Shaping a nanobody against a pullulanase surface

A histidine sits just past a short threonine-alanine-threonine loop on the target, offering a ring that can both pack and form hydrogen bonds. Nearby strands carry a mix of greasy and charged side chains. The target is a pullulanase from Bacillales, possibly a single domain of it, and the binder is a nanobody.

Target sequence: MLTVKSYIVGQIKDPFGIISGKRYEFMVHLDIAEDDELFVDGGVSARTIVKVEDDVTSIVSYDLLGTATHQLLEFDLEEDEEAELLQFCKENLPKE

Starting nanobody: EVQLVESGGGLVQAGGSLRLSCVASGIIVRNHHMAWYRQPPGNERDWVATIFGEETFYADSVKGRFTVSRDNAKNTLYLQMNSLEPEDTATYYCWDGMNRIWGQGTLVTVSS

Predicted starting complex, target first:
Amino acid sequence: MLTVKSYIVGQIKDPFGIISGKRYEFMVHLDIAEDDELFVDGGVSARTIVKVEDDVTSIVSYDLLGTATHQLLEFDLEEDEEAELLQFCKENLPKE
Amino acid sequence: EVQLVESGGGLVQAGGSLRLSCVASGIIVRNHHMAWYRQPPGNERDWVATIFGEETFYADSVKGRFTVSRDNAKNTLYLQMNSLEPEDTATYYCWDGMNRIWGQGTLVTVSS
């Protein structure tokens, strides 16, 4: 079960109209317990690219990063965790 | 176009203080994952401090001496450096992690 501590989101600009739908970049800082396998000093964030097209929201890609030092972490989320990440992004898309 | 411009570096004696500024254009600093890095002469760029929303993170070597903050009205990221040591001598860079953009850097020299 993923718990989100905080997040930042921005819409990816497509001035040439090349991308179908709208794309967003989330930086999702995860609240990971010290005894969890995913725990990293300095925090773990998911840099998540989300696509919204025809009212369907999906994850294009994600990376797990150290929040403090921005290093790529070579971990994958479990399927249920990735689904939770997607649901969080759906609920937090920018209104404007 | 996104630009980050650092300033405030200079020569300071050991034990002294400096405040670095990073003025941003093309982004809103409040909404970005931002950091300070430094590159000592002849060495690789090292992480110093990060600000993510209301959270701050520091390298062990600067904890208790350096403070990262921002002024949203001026769209500016700050690094307050206290109790400076000669080992803090470096070019300090502002980093925007969302766009992965560096500033041009500001040199800090700490003399004994």

Every structure and binding verdict here comes from modelling, with nothing measured. Residues are numbered sequentially along each chain, without an antibody numbering scheme. Substitutions are always in the binder, and each variant is compared with the baseline, the best design up to that point.

The first variant combines G53→V in CDR2 with M98→F in CDR3. G53 has no steady target contact, while M98 rests on the target's I8 and M27. Is it true that this pair leaves binding unaffected?

Prediction: no, binding rises, and the variant becomes the baseline. V53 packs against the target's S6 and I8, and F98 lies along I8, V9 and G10, although the binder's E55 stops packing on the target's K5. Covering more of this strand with nonpolar groups plausibly helps, but the two substitutions share the credit.

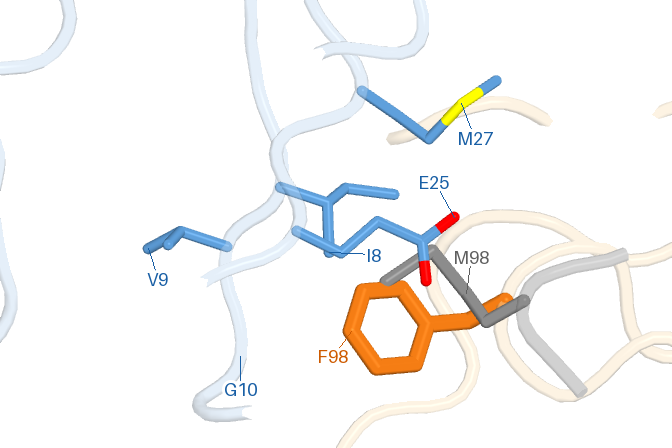
M98→F beside target I8, V9, G10, E25 and M27, with the old side chain gray, the new one orange and target residues blue. Only one of the repeated predictions is pictured each time, with dashes for its possible hydrogen bonds; the discussion ignores those that don't recur across predictions.

H32 in CDR1 only grazes the target's I8, whereas F57 in CDR2 packs against the target's G42, T67 and A68. If a variant with H32→I and F57→N were built, would it beat the baseline?

Prediction: probably not; it falls far short, with no reliable binding pose. Replacing a well-packed ring with a small polar amide is the likelier cause, though H32→I may contribute.

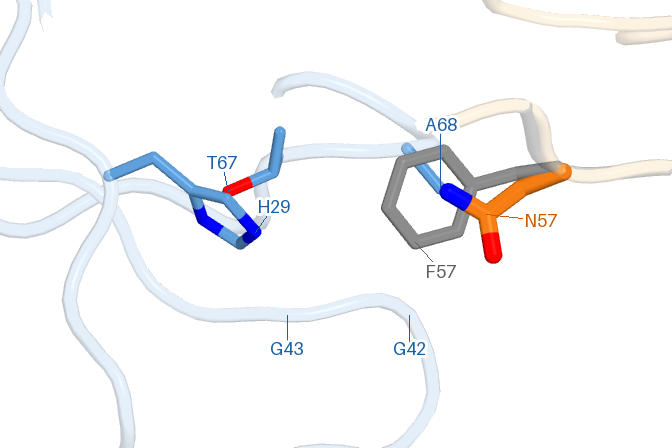
F57→N, overlaid on the earlier pose, near target G42, T67 and A68.

W95 in CDR3 leans on the target's histidine, H70. Does W95→Q strengthen or weaken the nanobody's hold on the target?

Prediction: it weakens it greatly. The model cannot place this variant with confidence. Glutamine can form hydrogen bonds, but it lacks the broad, flat face that tryptophan presumably offers the histidine.

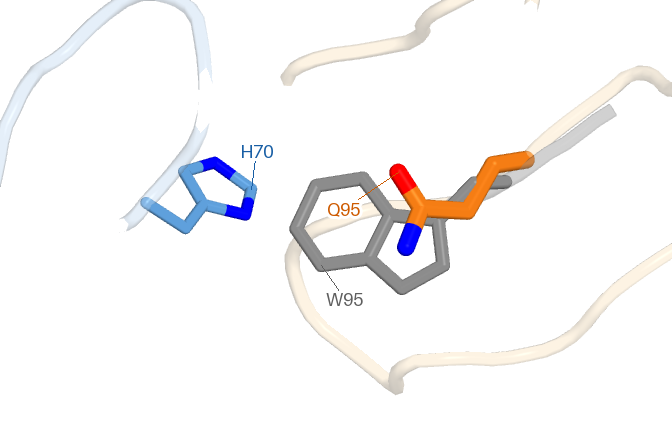
W95→Q beside target H70.

F52 in CDR2 reaches the target's S6, I8, M27, H29 and T67, while F57 covers the target's G42, T67 and A68. Does a variant with F52→M and F57→L show enhanced affinity?

Prediction: no, it is greatly diminished, and no dependable pose emerges. Both replacements are hydrophobic, which suggests that greasiness alone cannot stand in for ring shape at one or both positions.

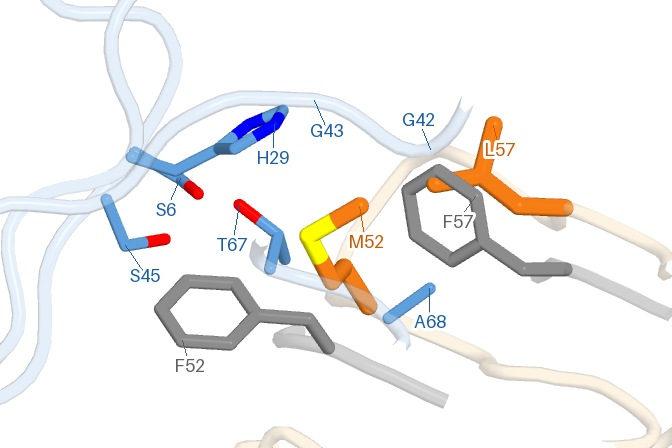
F52→M and F57→L near target S6, H29, G42, T67 and A68.

Another variant pairs F52→Y with F57→L, altering the same two rings over the target's strands and loops. Is this a gain or a loss for binding?

Prediction: seemingly a large loss, with the binder's placement uncertain. Keeping an aromatic residue at position 52 does not rescue the pair. The leucine may be too small, or the tyrosine's hydroxyl may not fit, and this variant cannot tell the two apart.

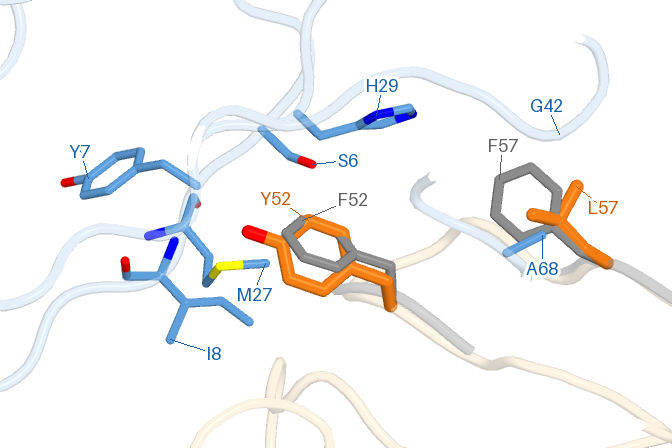
F52→Y and F57→L, overlaid on the earlier pose, near target I8, M27, H29, G42 and A68.

H33 in CDR1 packs against the target's H70 and hydrogen-bonds to it, while N99 in CDR3 makes no lasting contact. Would H33→Y together with N99→D leave binding unchanged?

Prediction: no, binding improves, and both substitutions are carried forward. Y33 keeps the H70 interactions, reaches the target's I8 and M27, and hydrogen-bonds to the backbone of T67. The binder's V29 also meets I8. The longer ring seems to link the histidine to the nonpolar patch. D99 stays out of contact, so tyrosine is the likelier contributor, though it is not tested alone here.

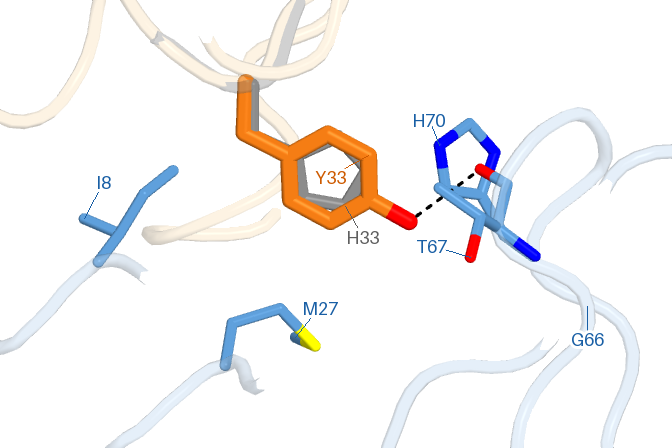
H33→Y among target I8, M27, T67 and H70.

A35, at the end of CDR1, just brushes the target's H70. Assuming an A35→L variant were made, would it outdo the baseline?

Prediction: most likely, yes, and it takes over as the baseline. L35 packs on the target's T69, probably filling space that alanine leaves empty. Its neighbours adjust: Y33 now packs on the target's T67 instead of H70, F98 picks up M27, and V29 lets go of I8.

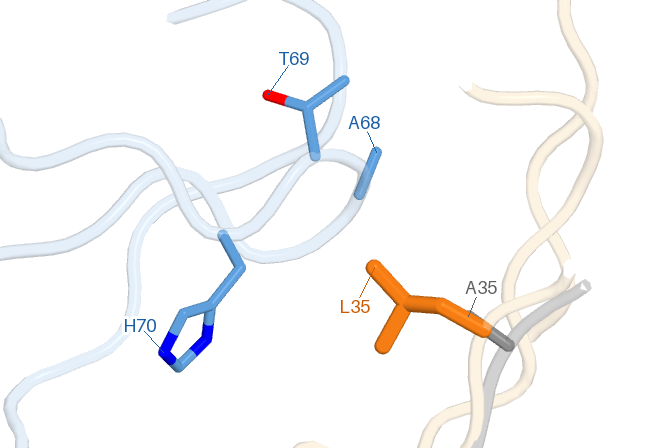
A35→L beside target A68, T69 and H70.

In this baseline, the binder's H32 packs against the target's I8. With H32→S, does the nanobody bind more tightly or more loosely?

Prediction: more tightly, so the serine stays. S32 hardly reaches I8, and its own contacts do not explain the gain. Elsewhere, Y33 trades its hydrogen bond to the target's H70 for packing, and the backbone of the binder's G97 bonds to H70. A smaller side chain may let the loops settle around the histidine.

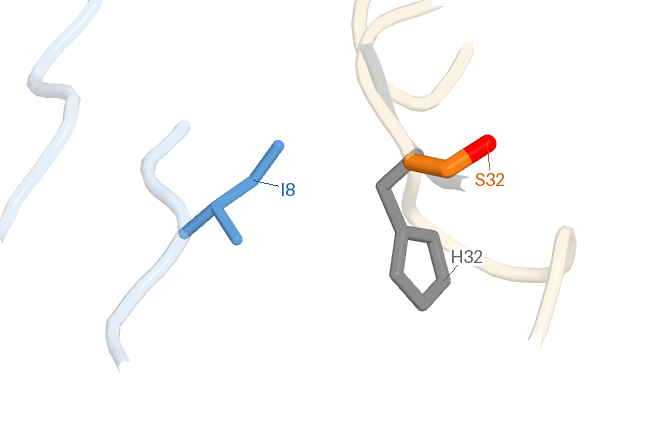
H32→S beside target I8.

R100 in CDR3 forms a salt bridge with the target's E25 but also sits close to the like charge of the target's R47. Does R100→Q enhance affinity?

Prediction: no, affinity is diminished. Q100 makes only glancing contact with the target's R47 and H70. A neutral side chain removes both the repulsion and the salt bridge, and the bridge appears to be worth more.

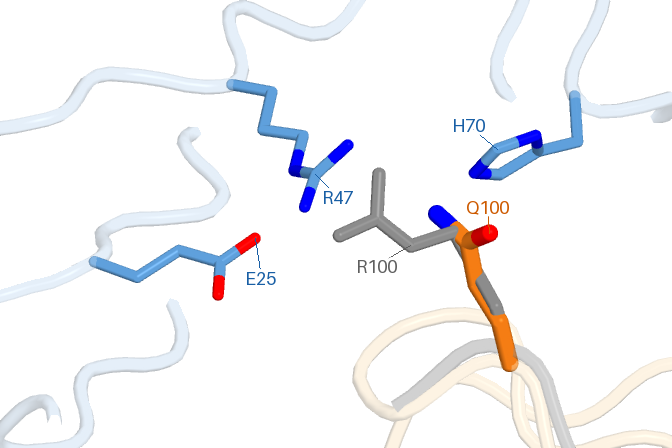
R100→Q near target E25, R47 and H70.

The binder's F98 now spreads across the target's I8, V9, G10, E25 and M27. Is the reversion F98→M a gain or a loss?

Prediction: seemingly neither; it is a wash, and the baseline keeps F98. Methionine holds on to I8, E25 and M27, so the extra reach to V9 and G10 appears to add little. This hints that V53 drove the first variant's gain, although the surroundings have changed since.

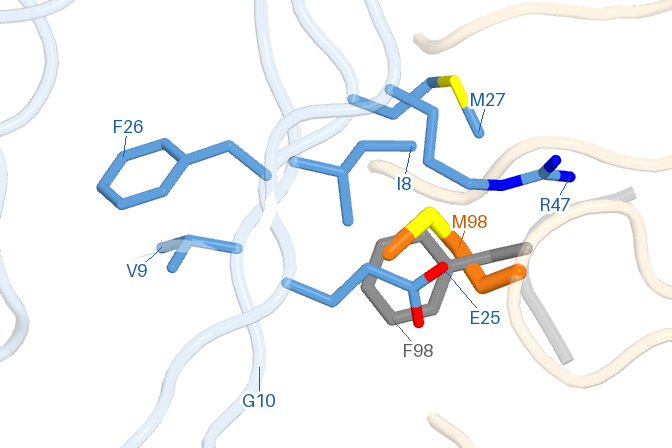
F98→M near target I8, V9, G10, E25 and M27.

R100→E reverses the charge of the arginine that lies near the target's E25 and R47. Is it true that binding is unaffected?

Prediction: no, binding drops steeply. E100 forms no salt bridge with R47 and merely skims the target's H70. It gives up the bridge to E25 and may also repel that residue, which would explain a larger loss than with glutamine.

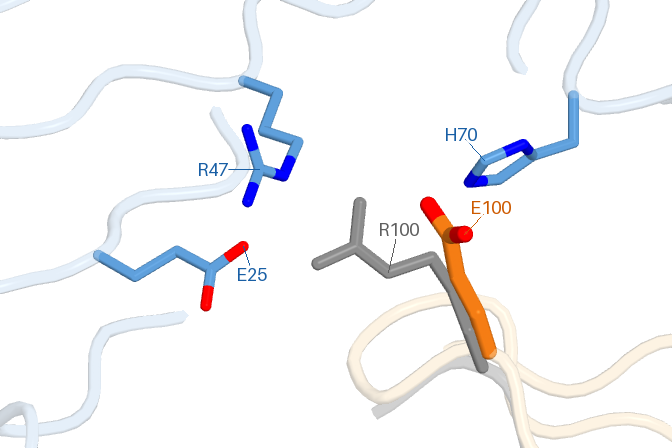
R100→E near target E25, R47 and H70.

F57→S, made on its own, replaces the ring that rests on the target's G42, T67 and A68. Would this variant beat the baseline?

Prediction: probably not; it trails badly and finds no convincing pose. Glycine and alanine leave a shallow surface that a flat ring can cover and serine probably cannot. Losing F57 may likewise account for the earlier losses with asparagine and leucine there.

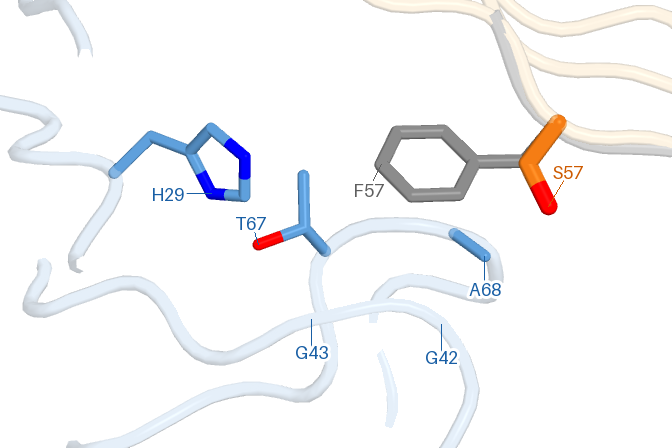
F57→S, overlaid on the earlier pose, near target G42, T67 and A68.

T50 in CDR2 packs against the target's A68 and hydrogen-bonds to its backbone. Is binding better or worse with T50→R?

Prediction: far worse, and the model settles on no trustworthy arrangement. Threonine makes a short, close contact with the loop, where a long, charged arginine probably has no room.

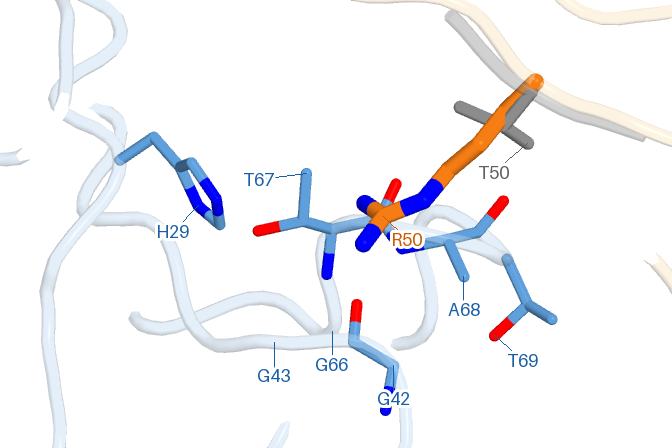
T50→R, overlaid on the earlier pose, near target T67, A68 and T69.

F52 currently touches the target's S6, Y7, I8, M27, H29 and T67, and R100 pairs with the target's E25. Do F52→Q and R100→D together enhance affinity?

Prediction: no, it is sharply reduced. The nanobody adopts a different pose, with Q52 bonding to and packing on the target's R23, and D100 against the target's K13. Losing both a central ring and a salt bridge probably undoes the original fit, though the blame cannot be divided.

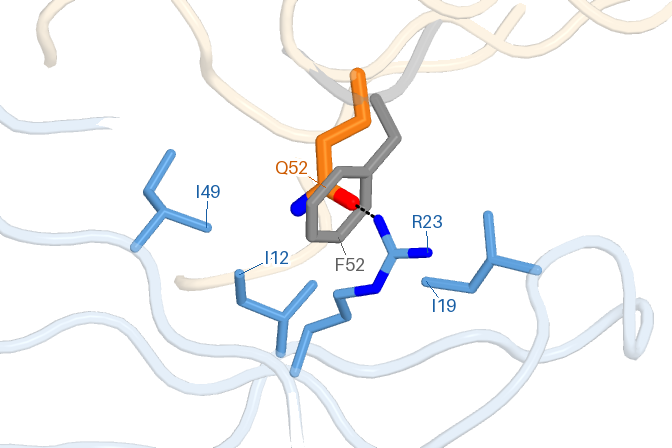
F52→Q, with the two binders superimposed, near target I12, I19, R23 and I49.

The binder's L35 rests on the target's T69. Is returning to alanine, L35→A, a gain or a loss?

Prediction: seemingly a heavy loss. A35 has no steady contact, and the G97 backbone bond to the target's H70 disappears, even as Y33 regains its hydrogen bond there. Leucine appears both to fill a gap and to support the arrangement around the histidine.

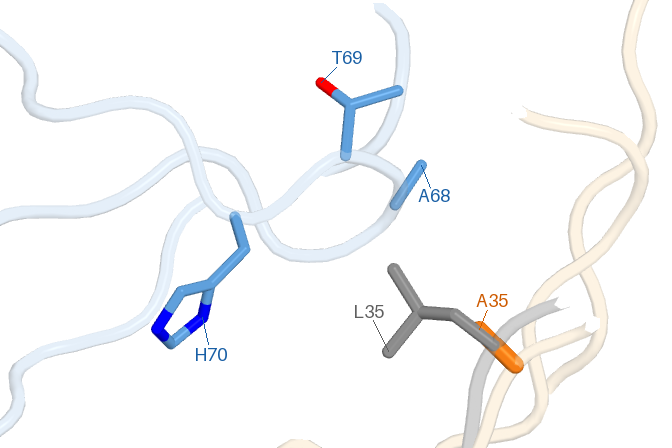
L35→A beside target A68, T69 and H70.

Y33 packs on the target's M27, T67 and H70 and bonds to the T67 backbone, while R100 bridges to the target's E25. Would Y33→Q with R100→K leave binding as it is?

Prediction: no, binding falls a long way. Q33 bonds to the T67 backbone and H70 but packs only on H70. K100 stays near the target's R47 without bridging to E25. The binder's G97 also loses its bond to H70, and F98 slips off V9 and G10. Either substitution could be responsible.

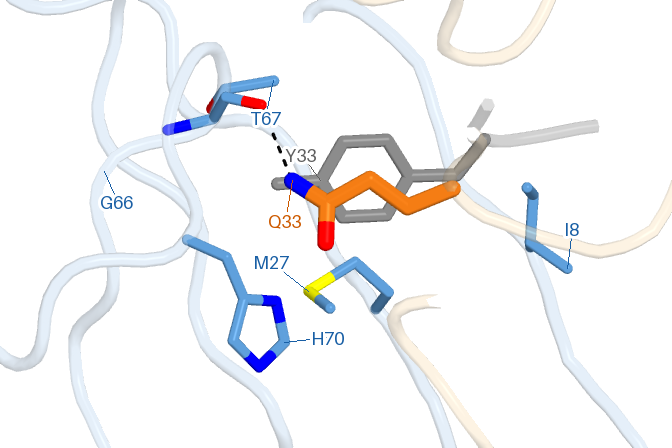
Y33→Q among target I8, M27, T67 and H70.

Y33→Q alone changes the ring that spans the target's M27, T67 and H70 while leaving R100 in place. Would this variant outperform the baseline?

Prediction: probably not; it lags far behind. Q33 again bonds to the T67 backbone and H70 and packs on H70, but the packing on M27 and T67 is gone. Hydrogen bonds apparently cannot replace the ring's coverage. Since this substitution suffices for a large loss, the previous variant says little about lysine at position 100.

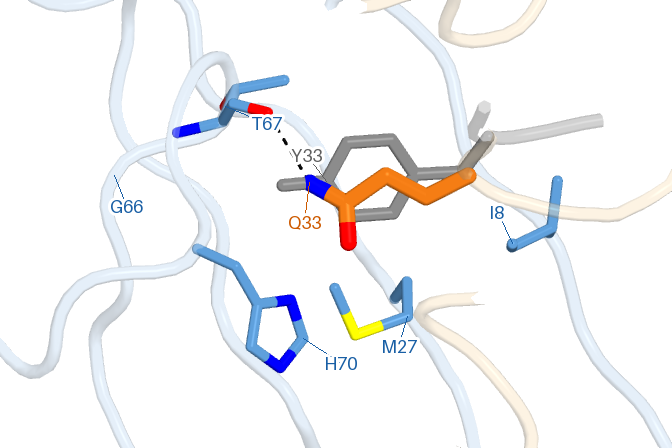
Y33→Q as a single substitution, near target I8, M27, T67 and H70.

The best design overall is the baseline set by H32→S, which also carries H33→Y, A35→L, G53→V, M98→F and N99→D. It is predicted to bind far better than the starting nanobody, with a confidently modelled interface.

Final nanobody: EVQLVESGGGLVQAGGSLRLSCVASGIIVRNSYMLWYRQPPGNERDWVATIFVEETFYADSVKGRFTVSRDNAKNTLYLQMNSLEPEDTATYYCWDGFDRIWGQGTLVTVSS

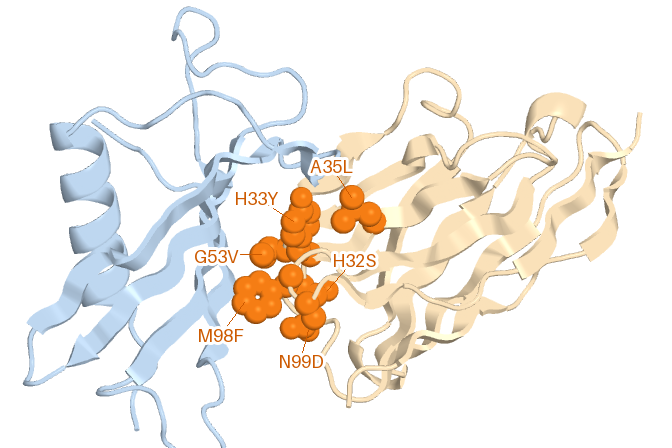
The whole final complex, with the target pale blue, the binder pale orange and side chains that differ from the start as orange spheres.

The predictions favor close coverage of the target's T67 to H70 stretch and the neighbouring patch around I8 and M27. On the binder, that means aromatic rings at Y33, F57 and W95, leucine at 35 against the target's T69, and a compact threonine at 50 against A68. F52 looks central too, although it is only ever changed alongside another residue. The framework residues Y37 and W47 bond to the target loop's backbone and E55 pairs with the target's K5, but none of these is varied.

Around that core, the models prefer a small serine at binder position 32 and arginine at 100 to meet the target's E25. Valine at 53 probably helps, and position 98 accepts phenylalanine or methionine. They disfavor swapping the core rings for polar side chains, shrinking L35, crowding position 50 and putting a negative charge at 100.